The target, an archaeal 4'-phosphopantetheinyl transferase domain-containing protein: MTIKNRGVIGVGIDIEDISRFRKMSFNKNKEFYRKIFTDNEINYCTKKINLAQHFTARFCAKEAFIKAFPKTSKNKLPNYKDIEILTINGKPLVKYHNKMYNLSISHDKDKAVAVVIIT

The starting nanobody: QVQLVESGGGSVQAGGSLRLSCAASGYTFRRIFEGWFRQAPGKEREGVAALIFSEDILYYADSVKGRFTVSLDNAKNTVYLQMNSLKPEDTALYYCAAMIKRSSGWKGGRERLYWGQGTQVTVSA

Backbone model:
């Protein structure tokens, strides 16, 4: 049963393997990372022991956001660099063009899954 | 201890139908979503369809829209995936998954991700 009276415009789900970012380490692939992640995200993730996990989570969240983003007649998908994953008071959120969106994300040792809801 | 048990997989000819079931037991409060992922041979696991409890909405991957339907039986705590007009490209190991918010005092809990064992769906041409 679907209820559309709550103002939800879109929803996206994505799953990503953490091994991808372990294999493509930041130090050897800086140009690739800078095309996907904001400077703030890179600064945050590279200070973590499990940096591949943190990068994967953010990539997963960006993919979920892109899937959730309204697919109008214009074929203009959000660019990765315009999407920023923030943590505010322990809660992850998606920032895109000065708007904040709800994000739910979890991972195990191998995979991350993200859900984004656009209202 | 949360457990997800899939059933209903099998072999079918193209154009046929199957219904997968995912029975949940254990701790089920504050589910964020419950739904289905699949992994075809040589491919990465992908989301198929899900019920998003926080907003009472349904998610479908573009490749299955109009052919697959996800539904919930609250009394049995079971989520179903009705798969119609099956194609050989739907052949995959199908996993039920649930993301559940755990309580952790004042700031809420961390989300936990639970997986079923997977059930094979094979669609022959």
């Amino acid at each position: 049963m679907t209820i559309k009276n709550r103002g939800v415009i879109g929803v996206g789900i994505d799953i990503e393997d953490i091994s991808r970012f372990r294999k493509m380490s930041f130090n050897k692939n800086k140009e690739f990372y800078r095309k996907i992640f904001t400077d703030n995200e890179i600064n945050y993730c590279t200070k973590k022991i499990n940096l591949a996990q943190h990068f994967t989570a953010r990539f997963c969240a960006k993919e979920a956001f892109i899937k959730a983003f309204p697919k109008t007649s214009k074929n203009k998908l959000p660019n990765y660099k315009d999407i920023e994953i923030l943590t505010i008071n322990g809660k992850p959120l998606v920032k895109y063009h000065n708007k904040m969106y709800n994000l739910s994300i979890s991972h195990d040792k191998d995979k991350a899954v993200a859900v984004v809801i656009i209202t | 201890q949360v457990q997800l048990v899939e059933s209903g997989g099998g072999s079918v000819q193209a154009g046929g139908s199957l219904r997968l079931s995912c029975a949940a037991s254990g701790y089920t409060f504050r589910r964020i979503f419950e739904g289905w992922f699949r992994q075809a041979p040589g491919k990465e696991r992908e989301g198929v369809a899900a019920l998003i409890f926080s907003e009472d909405i349904l998610y479908y991957a573009d490749s299955v829209k109009g052919r697959f339907t996800v539904s919930l039986d609250n009394a049995k705590n079971t989520v179903y995936l009705q798969m119609n007009s099956l194609k050989p490209e739907d052949t995959a190991l199908y996993y039920c998954a649930a993301m559940i918010k755990r309580s952790s005092g004042w700031k809420g809990g961390r989300e936990r991700l639970y997986w079923g064992q997977g059930t094979q769906v094979t669609v022959s041409a």

The site centred on target strands carrying the hydrophobic Val11, Ile13, Ile15, Val113, Val115 and Ile117, alongside a more polar stretch from Ser104 to His107. The nanobody covered it with all three complementarity-determining regions (CDRs) and with framework residues, including Phe37 and Trp115. Numbering is sequential along each chain and follows no antibody scheme.

All structures and outcomes here were computed, and none was confirmed by experiment. Each variant was built on the template, the best design up to that point.

## Variant 1: three CDR2 positions

With Ile52→Phe, Ile57→Lys and Tyr59→Trp, computed binding went down sharply. In the template, Ile57 lay against target Val8 and Val11, Tyr59 covered target Val11 through Ile13, and Ile52 only grazed the strands. The variant could not be placed reliably, so crowding, or a charge on a hydrophobic surface, remained only possible causes.

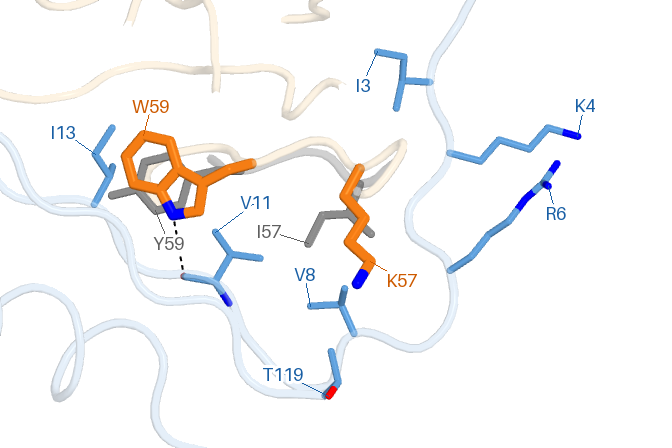
Ile57→Lys and Tyr59→Trp, with old side chains in gray, new ones in orange, and target residues, including Val8, Val11 and Ile13, in blue. Here and below, any dashes link polar atoms that lie close in one sampled model; a bond that most other predictions lack is treated as absent in the text.

## Variant 2: positions 50 and 58

Ala50→Arg and Leu58→Tyr, both in CDR2, came out far behind in the prediction. The original residues had brushed target Ile13 and Val11, respectively. No dependable complex emerged, though a long, charged arginine plausibly fitted poorly beside that isoleucine.

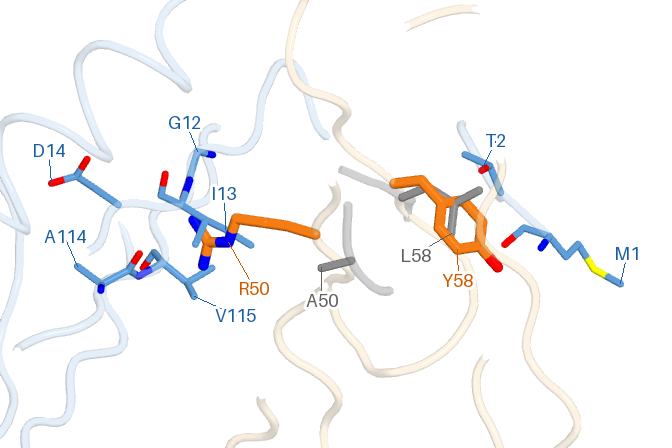
Ala50→Arg and Leu58→Tyr, overlaid on the template's pose, near target Thr2, Ile13 and Val115.

## Variant 3: positions 33 and 54

Pairing Phe33→Val in CDR1 with Ser54→Met in CDR2 greatly reduced predicted binding. Phe33 had rested on target Val113 and Val115, while Ser54 hardly reached target Ile117. A valine would cover less of that surface, but the variant's position was too uncertain to confirm this.

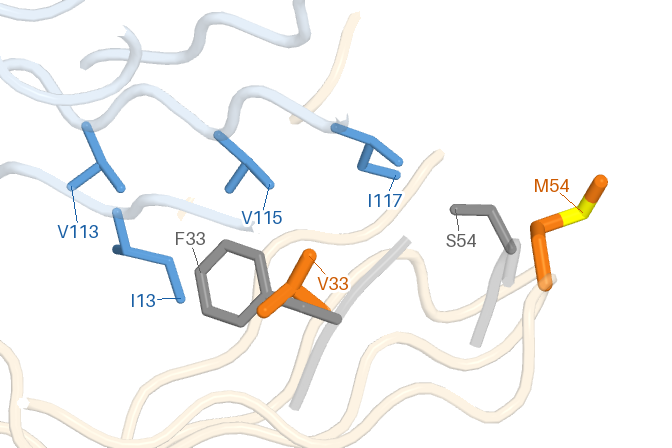
Phe33→Val and Ser54→Met beside target Val113, Val115 and Ile117.

## Variant 4: positions 106 and 112

The CDR3 mutations Trp106→Ser and Arg112→Lys outperformed the template in silico, and both were carried forward. Binder position 106 had no consistent contact before or after, and position 112 still only skimmed target Ser106. Binder Ile52 settled onto target Ile117, while salt bridges from binder Glu44 and Asp62 to target Arg20 and Lys71 disappeared. These contacts did not clearly explain the gain.

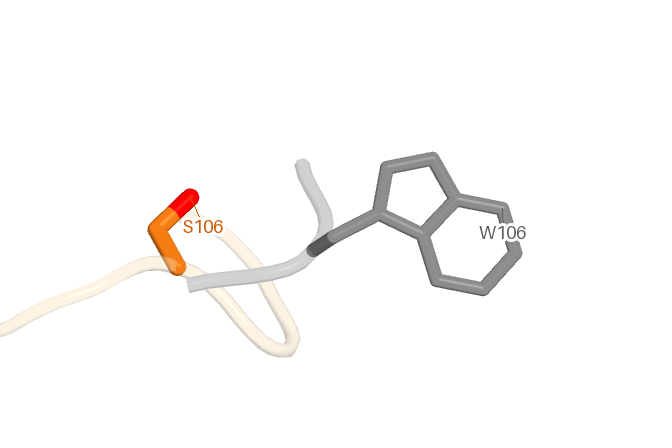
Trp106→Ser, with the old binder overlaid on the new pose and no target residue near enough to draw.

## Variant 5: positions 32, 33 and 51

Ile32→Lys and Phe33→Tyr in CDR1, with Leu51→Ser in CDR2, were far inferior by the score. Ile32 had leaned on target Ser104 and Phe33 on target Val113 and Val115, whereas Leu51 had no regular partner. All three mutations added polarity, but without a trustworthy pose none could be singled out.

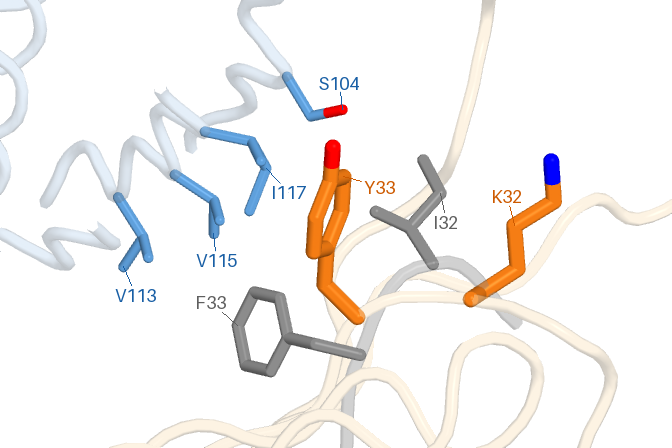
Phe33→Tyr and Ile32→Lys, overlaid on the template's pose, near target Ser104, Val113 and Val115.

## Variant 6: positions 58 and 59

After Leu58→Met and Tyr59→Arg in CDR2, computed binding fell steeply. Arg59 hydrogen-bonded to the backbone of target Val11 and still lay against it, but gave up the tyrosine's contacts with target Gly12 and Ile13. Binder position 58 left target Thr2, and binder Phe37 left target Val113. The lost packing probably outweighed the polar gains, which included the restored salt bridge to target Arg20.

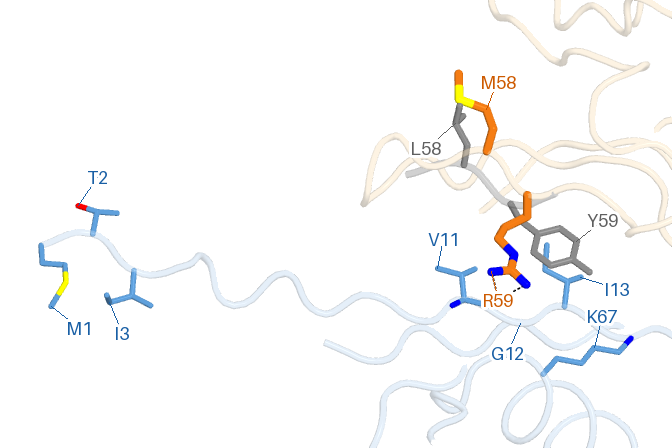
Tyr59→Arg and Leu58→Met with target Thr2, Val11, Gly12 and Ile13.

## Variant 7: positions 33 and 52

Phe33→His in CDR1 and Ile52→Leu in CDR2 underperformed badly in silico. His33 hydrogen-bonded to target Ser104 and kept Val115 but lost Val113, while Leu52 reached target Val115 as well as Ile117. Binder Ile32, Ile57 and Tyr59 also shed contacts. A smaller, polar ring seemed a poor match for the target's valines, although it was not tested alone.

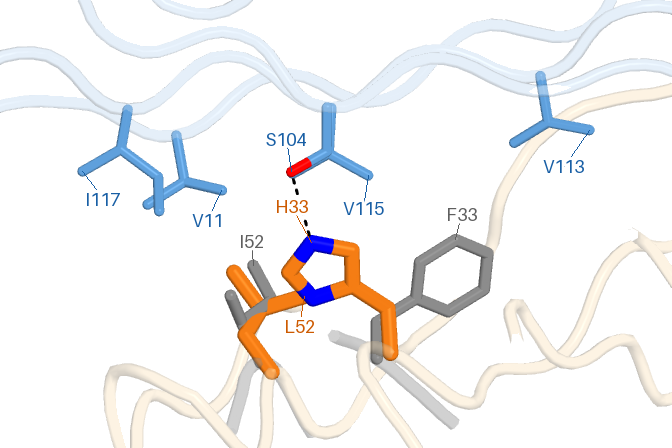
Ile52→Leu and Phe33→His among target Ser104, Val113, Val115 and Ile117.

## Variant 8: positions 32 and 111

With Ile32→Val in CDR1 and Glu111→Thr in CDR3, predicted binding was reduced. Thr111 kept the backbone hydrogen bond to target Ser106 and added hydrogen bonding to that serine and to the backbone of target Ile105. The shorter Val32 scarcely reached target Ser104. Exposed hydrogen bonds compete with water, so they may have added little.

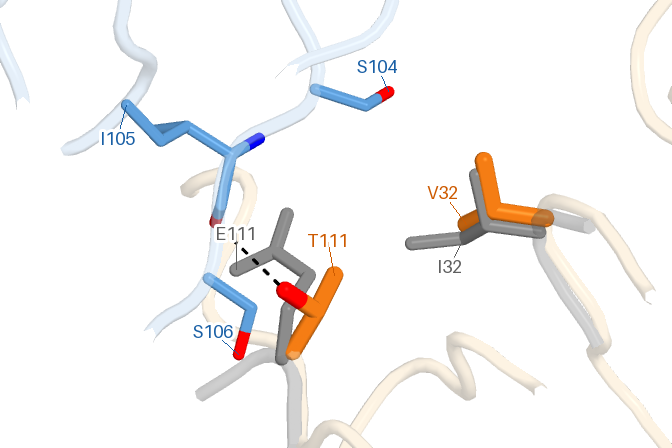
Glu111→Thr and Ile32→Val beside target Ser104, Ile105 and Ser106.

## Variant 9: positions 51 and 111

Leu51→Met in CDR2 and Glu111→Trp in CDR3 left the design far behind in the prediction. Leu51 had made no lasting contact, and Glu111 had held target Ser106 through a backbone hydrogen bond. Tryptophan may have been too bulky there, but no convincing pose was available to show it.

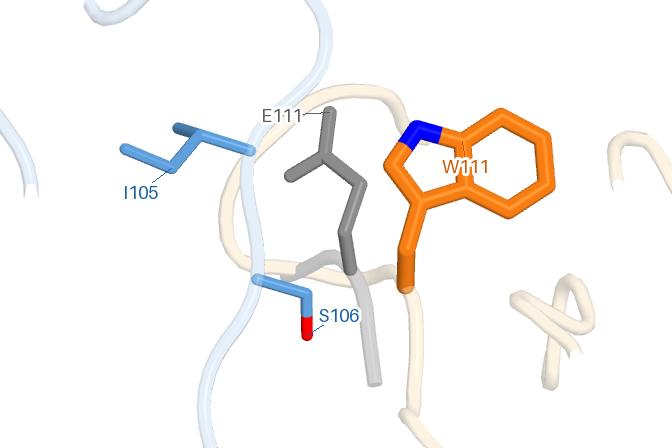
Glu111→Trp near target Ile105 and Ser106.

## Variant 10: positions 32 and 111 revisited

Ile32→Ala in CDR1 and Glu111→Arg in CDR3 sent computed binding far down. Arg111 retained the backbone bond to target Ser106 and hydrogen-bonded to target Ser104, which Ala32 no longer held. Binder Phe33 traded target Val113 for Ile13, and contacts with target Ile117 and Gly12 vanished. Shortening position 32 may have let the wider interface shift.

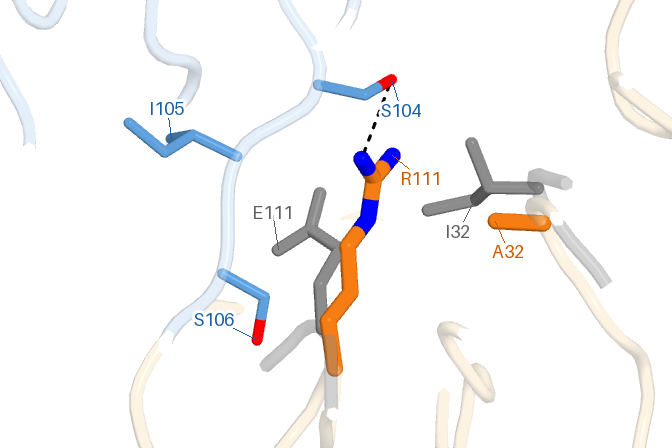
Glu111→Arg and Ile32→Ala along target Ser104 to Ser106.

## Variant 11: positions 58, 109 and 113

Leu58→Val in CDR2, together with Gly109→Ser and Leu113→Tyr in CDR3, proved much inferior by the score. Binder Leu58 had touched target Thr2 and binder Leu113 target Val113, while Gly109 had no stable contact. The complex was poorly defined, leaving the larger, more polar tyrosine as just one suspect.

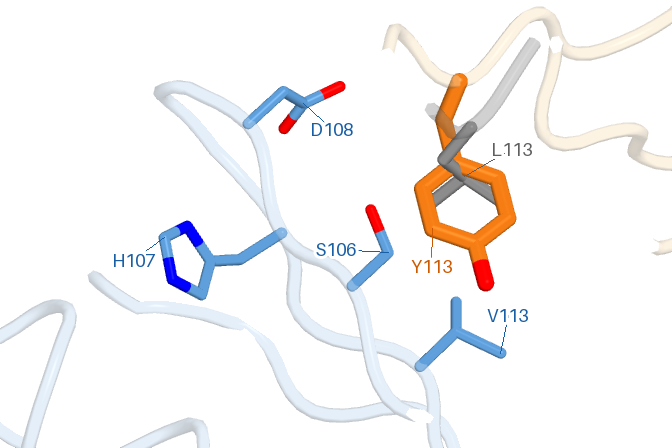
Leu113→Tyr near target Ser106, His107, Asp108 and Val113.

## Variant 12: positions 33, 99 and 113

Combining Phe33→His in CDR1 with Met99→Leu and Leu113→Phe in CDR3 strongly reduced predicted binding. All three original side chains had converged on target Val113, and Met99 also spanned target Ser104 to Ser106. No reliable placement was found, perhaps because this hydrophobic cluster had been reshaped all at once.

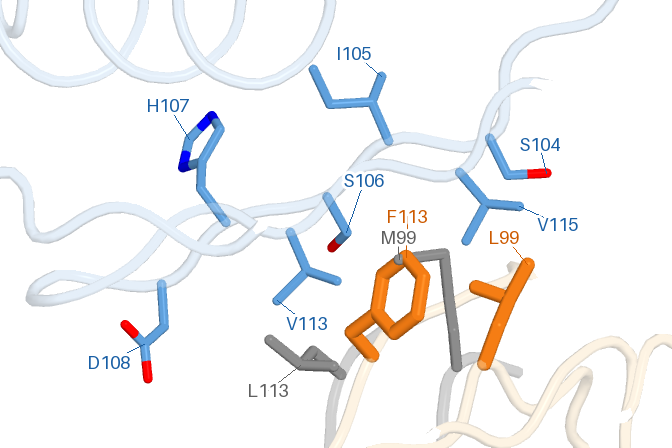
Leu113→Phe and Met99→Leu with target Ser104 to Asp108, Val113 and Val115.

## Variant 13: positions 55, 58 and 111

Glu55→Leu and Leu58→Phe in CDR2, plus Glu111→Met in CDR3, underperformed in silico. Leu55 added target Arg6 to its Ile117 contact, and Met111 lay along target Ile105 and Ser106 with its backbone bond intact. However, Phe58 lost target Thr2 and binder Ile32 lost target Ser104, which may have cost more than the new contacts supplied.

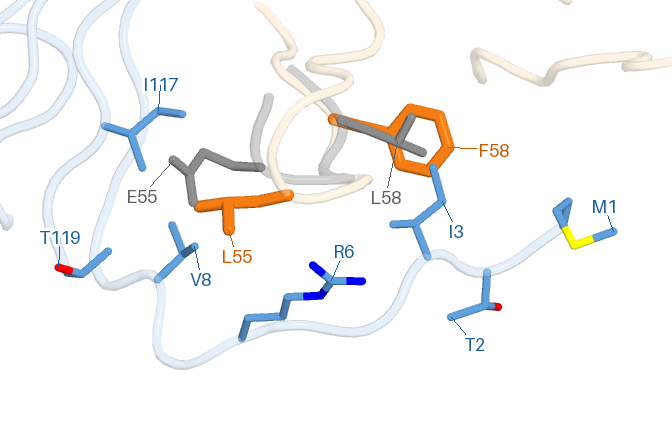
Glu55→Leu and Leu58→Phe near target Met1, Thr2, Arg6 and Ile117.

## Variant 14: positions 50, 52 and 108

With Ala50→Val and Ile52→Leu in CDR2 and Gly108→Ile in CDR3, computed binding went down. Val50 engaged target Ile13, and Leu52 spread across target Val11, Val115 and Ile117. Binder Tyr59 lost target Gly12, and Ile108 lacked the glycine's faint contact with target Gly90. The extra bulk may have displaced Tyr59, or removing glycine may have strained CDR3.

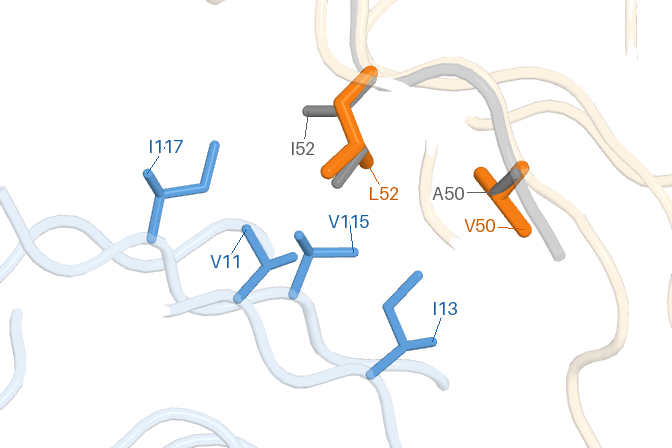
Ile52→Leu and Ala50→Val facing target Val11, Ile13, Val115 and Ile117.

## Variant 15: positions 55 and 111

Glu55→Val in CDR2 and Glu111→Lys in CDR3 improved predicted binding, and both entered the template. Val55 touched target Val8 as well as Ile117, plausibly suiting that nonpolar patch better than a carboxylate. Lys111 kept the backbone bond to target Ser106 and rested on target Ser104. Elsewhere, binder Leu113 gained target Ser106, and binder Ile52 released target Ile117. Neither mutation could be credited separately.

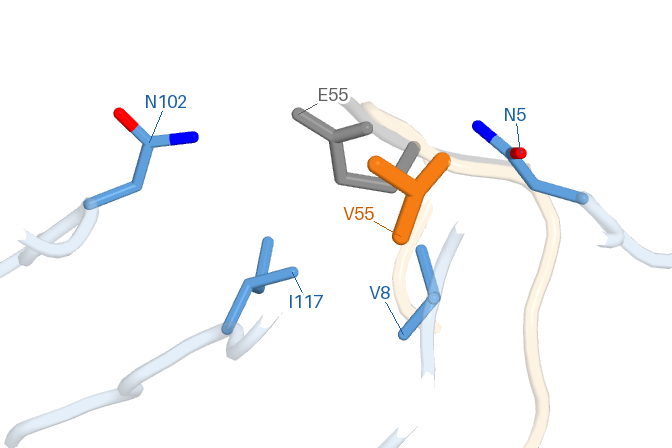
Glu55→Val among target Asn5, Val8, Asn102 and Ile117.

## Variant 16: positions 29, 57 and 58

Phe29→Tyr in CDR1, with Ile57→Leu and Leu58→Ile in CDR2, came out ahead in the prediction, and all three were kept. Where Ile57 had contacted only target Val8, Leu57 also reached target Asn5 and Val11. Ile58 newly grazed that Val11, and position 29 stayed out of steady contact. Leucine's broader reach was a plausible explanation, though it was not isolated.

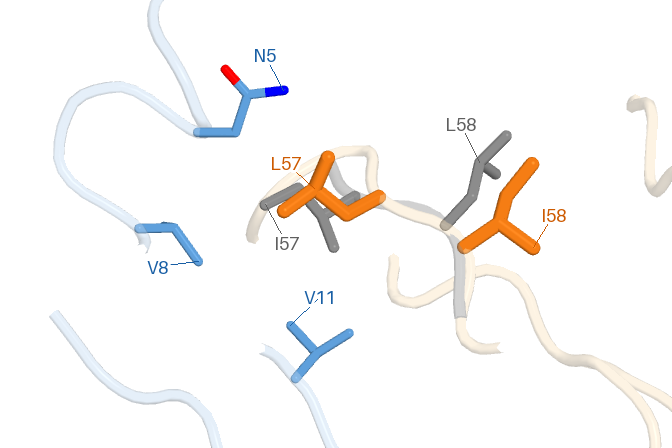
Ile57→Leu and Leu58→Ile beside target Asn5, Val8 and Val11.

## What the predictions favored

Variant 16 was the best design, far superior to the start by the score and with a confidently predicted interface: QVQLVESGGGSVQAGGSLRLSCAASGYTYRRIFEGWFRQAPGKEREGVAALIFSVDLIYYADSVKGRFTVSLDNAKNTVYLQMNSLKPEDTALYYCAAMIKRSSGSKGGRKKLYWGQGTQVTVSA

It carried Phe29→Tyr, Glu55→Val, Ile57→Leu, Leu58→Ile, Trp106→Ser, Glu111→Lys and Arg112→Lys.

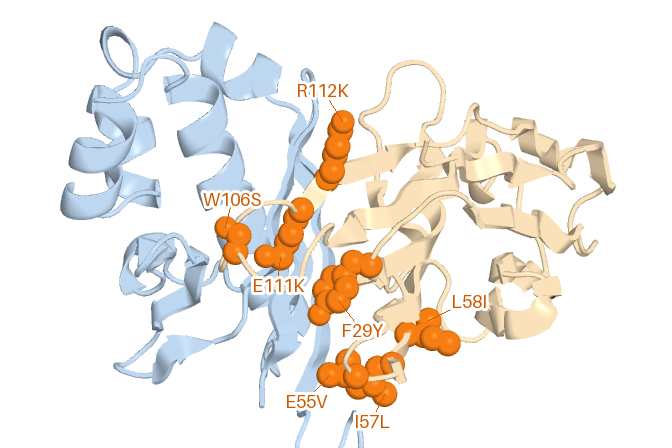
The whole final complex, with the target in pale blue, the binder in pale orange and side chains changed from the start as orange spheres.

The predictions favored a broad hydrophobic face against the target's strands. Binder Phe33, Phe37, Met99, Leu113 and Trp115 surrounded target Val113, while binder Ile52 and Tyr59 covered target Val11 and Ile13. The framework also supplied polar links, from Glu44 to target Arg20 and from Trp115 to target Asp108.

At the edges, the favored combination placed aliphatic Val55 and Leu57 against target Val8, and Lys111 against target Ser104. The backbone bond from position 111 to target Ser106 persisted in both better and worse variants, so it did not distinguish them.

Every variant that altered binder Ile32, Phe33, Ala50, Ile52, Tyr59, Met99 or Leu113 fell behind, although always with other mutations present. Within that limit, the predictions favored keeping phenylalanine at 33 and tyrosine at 59, avoiding extra bulk or charge over the hydrophobic strands, and not trading established packing for new hydrogen bonds.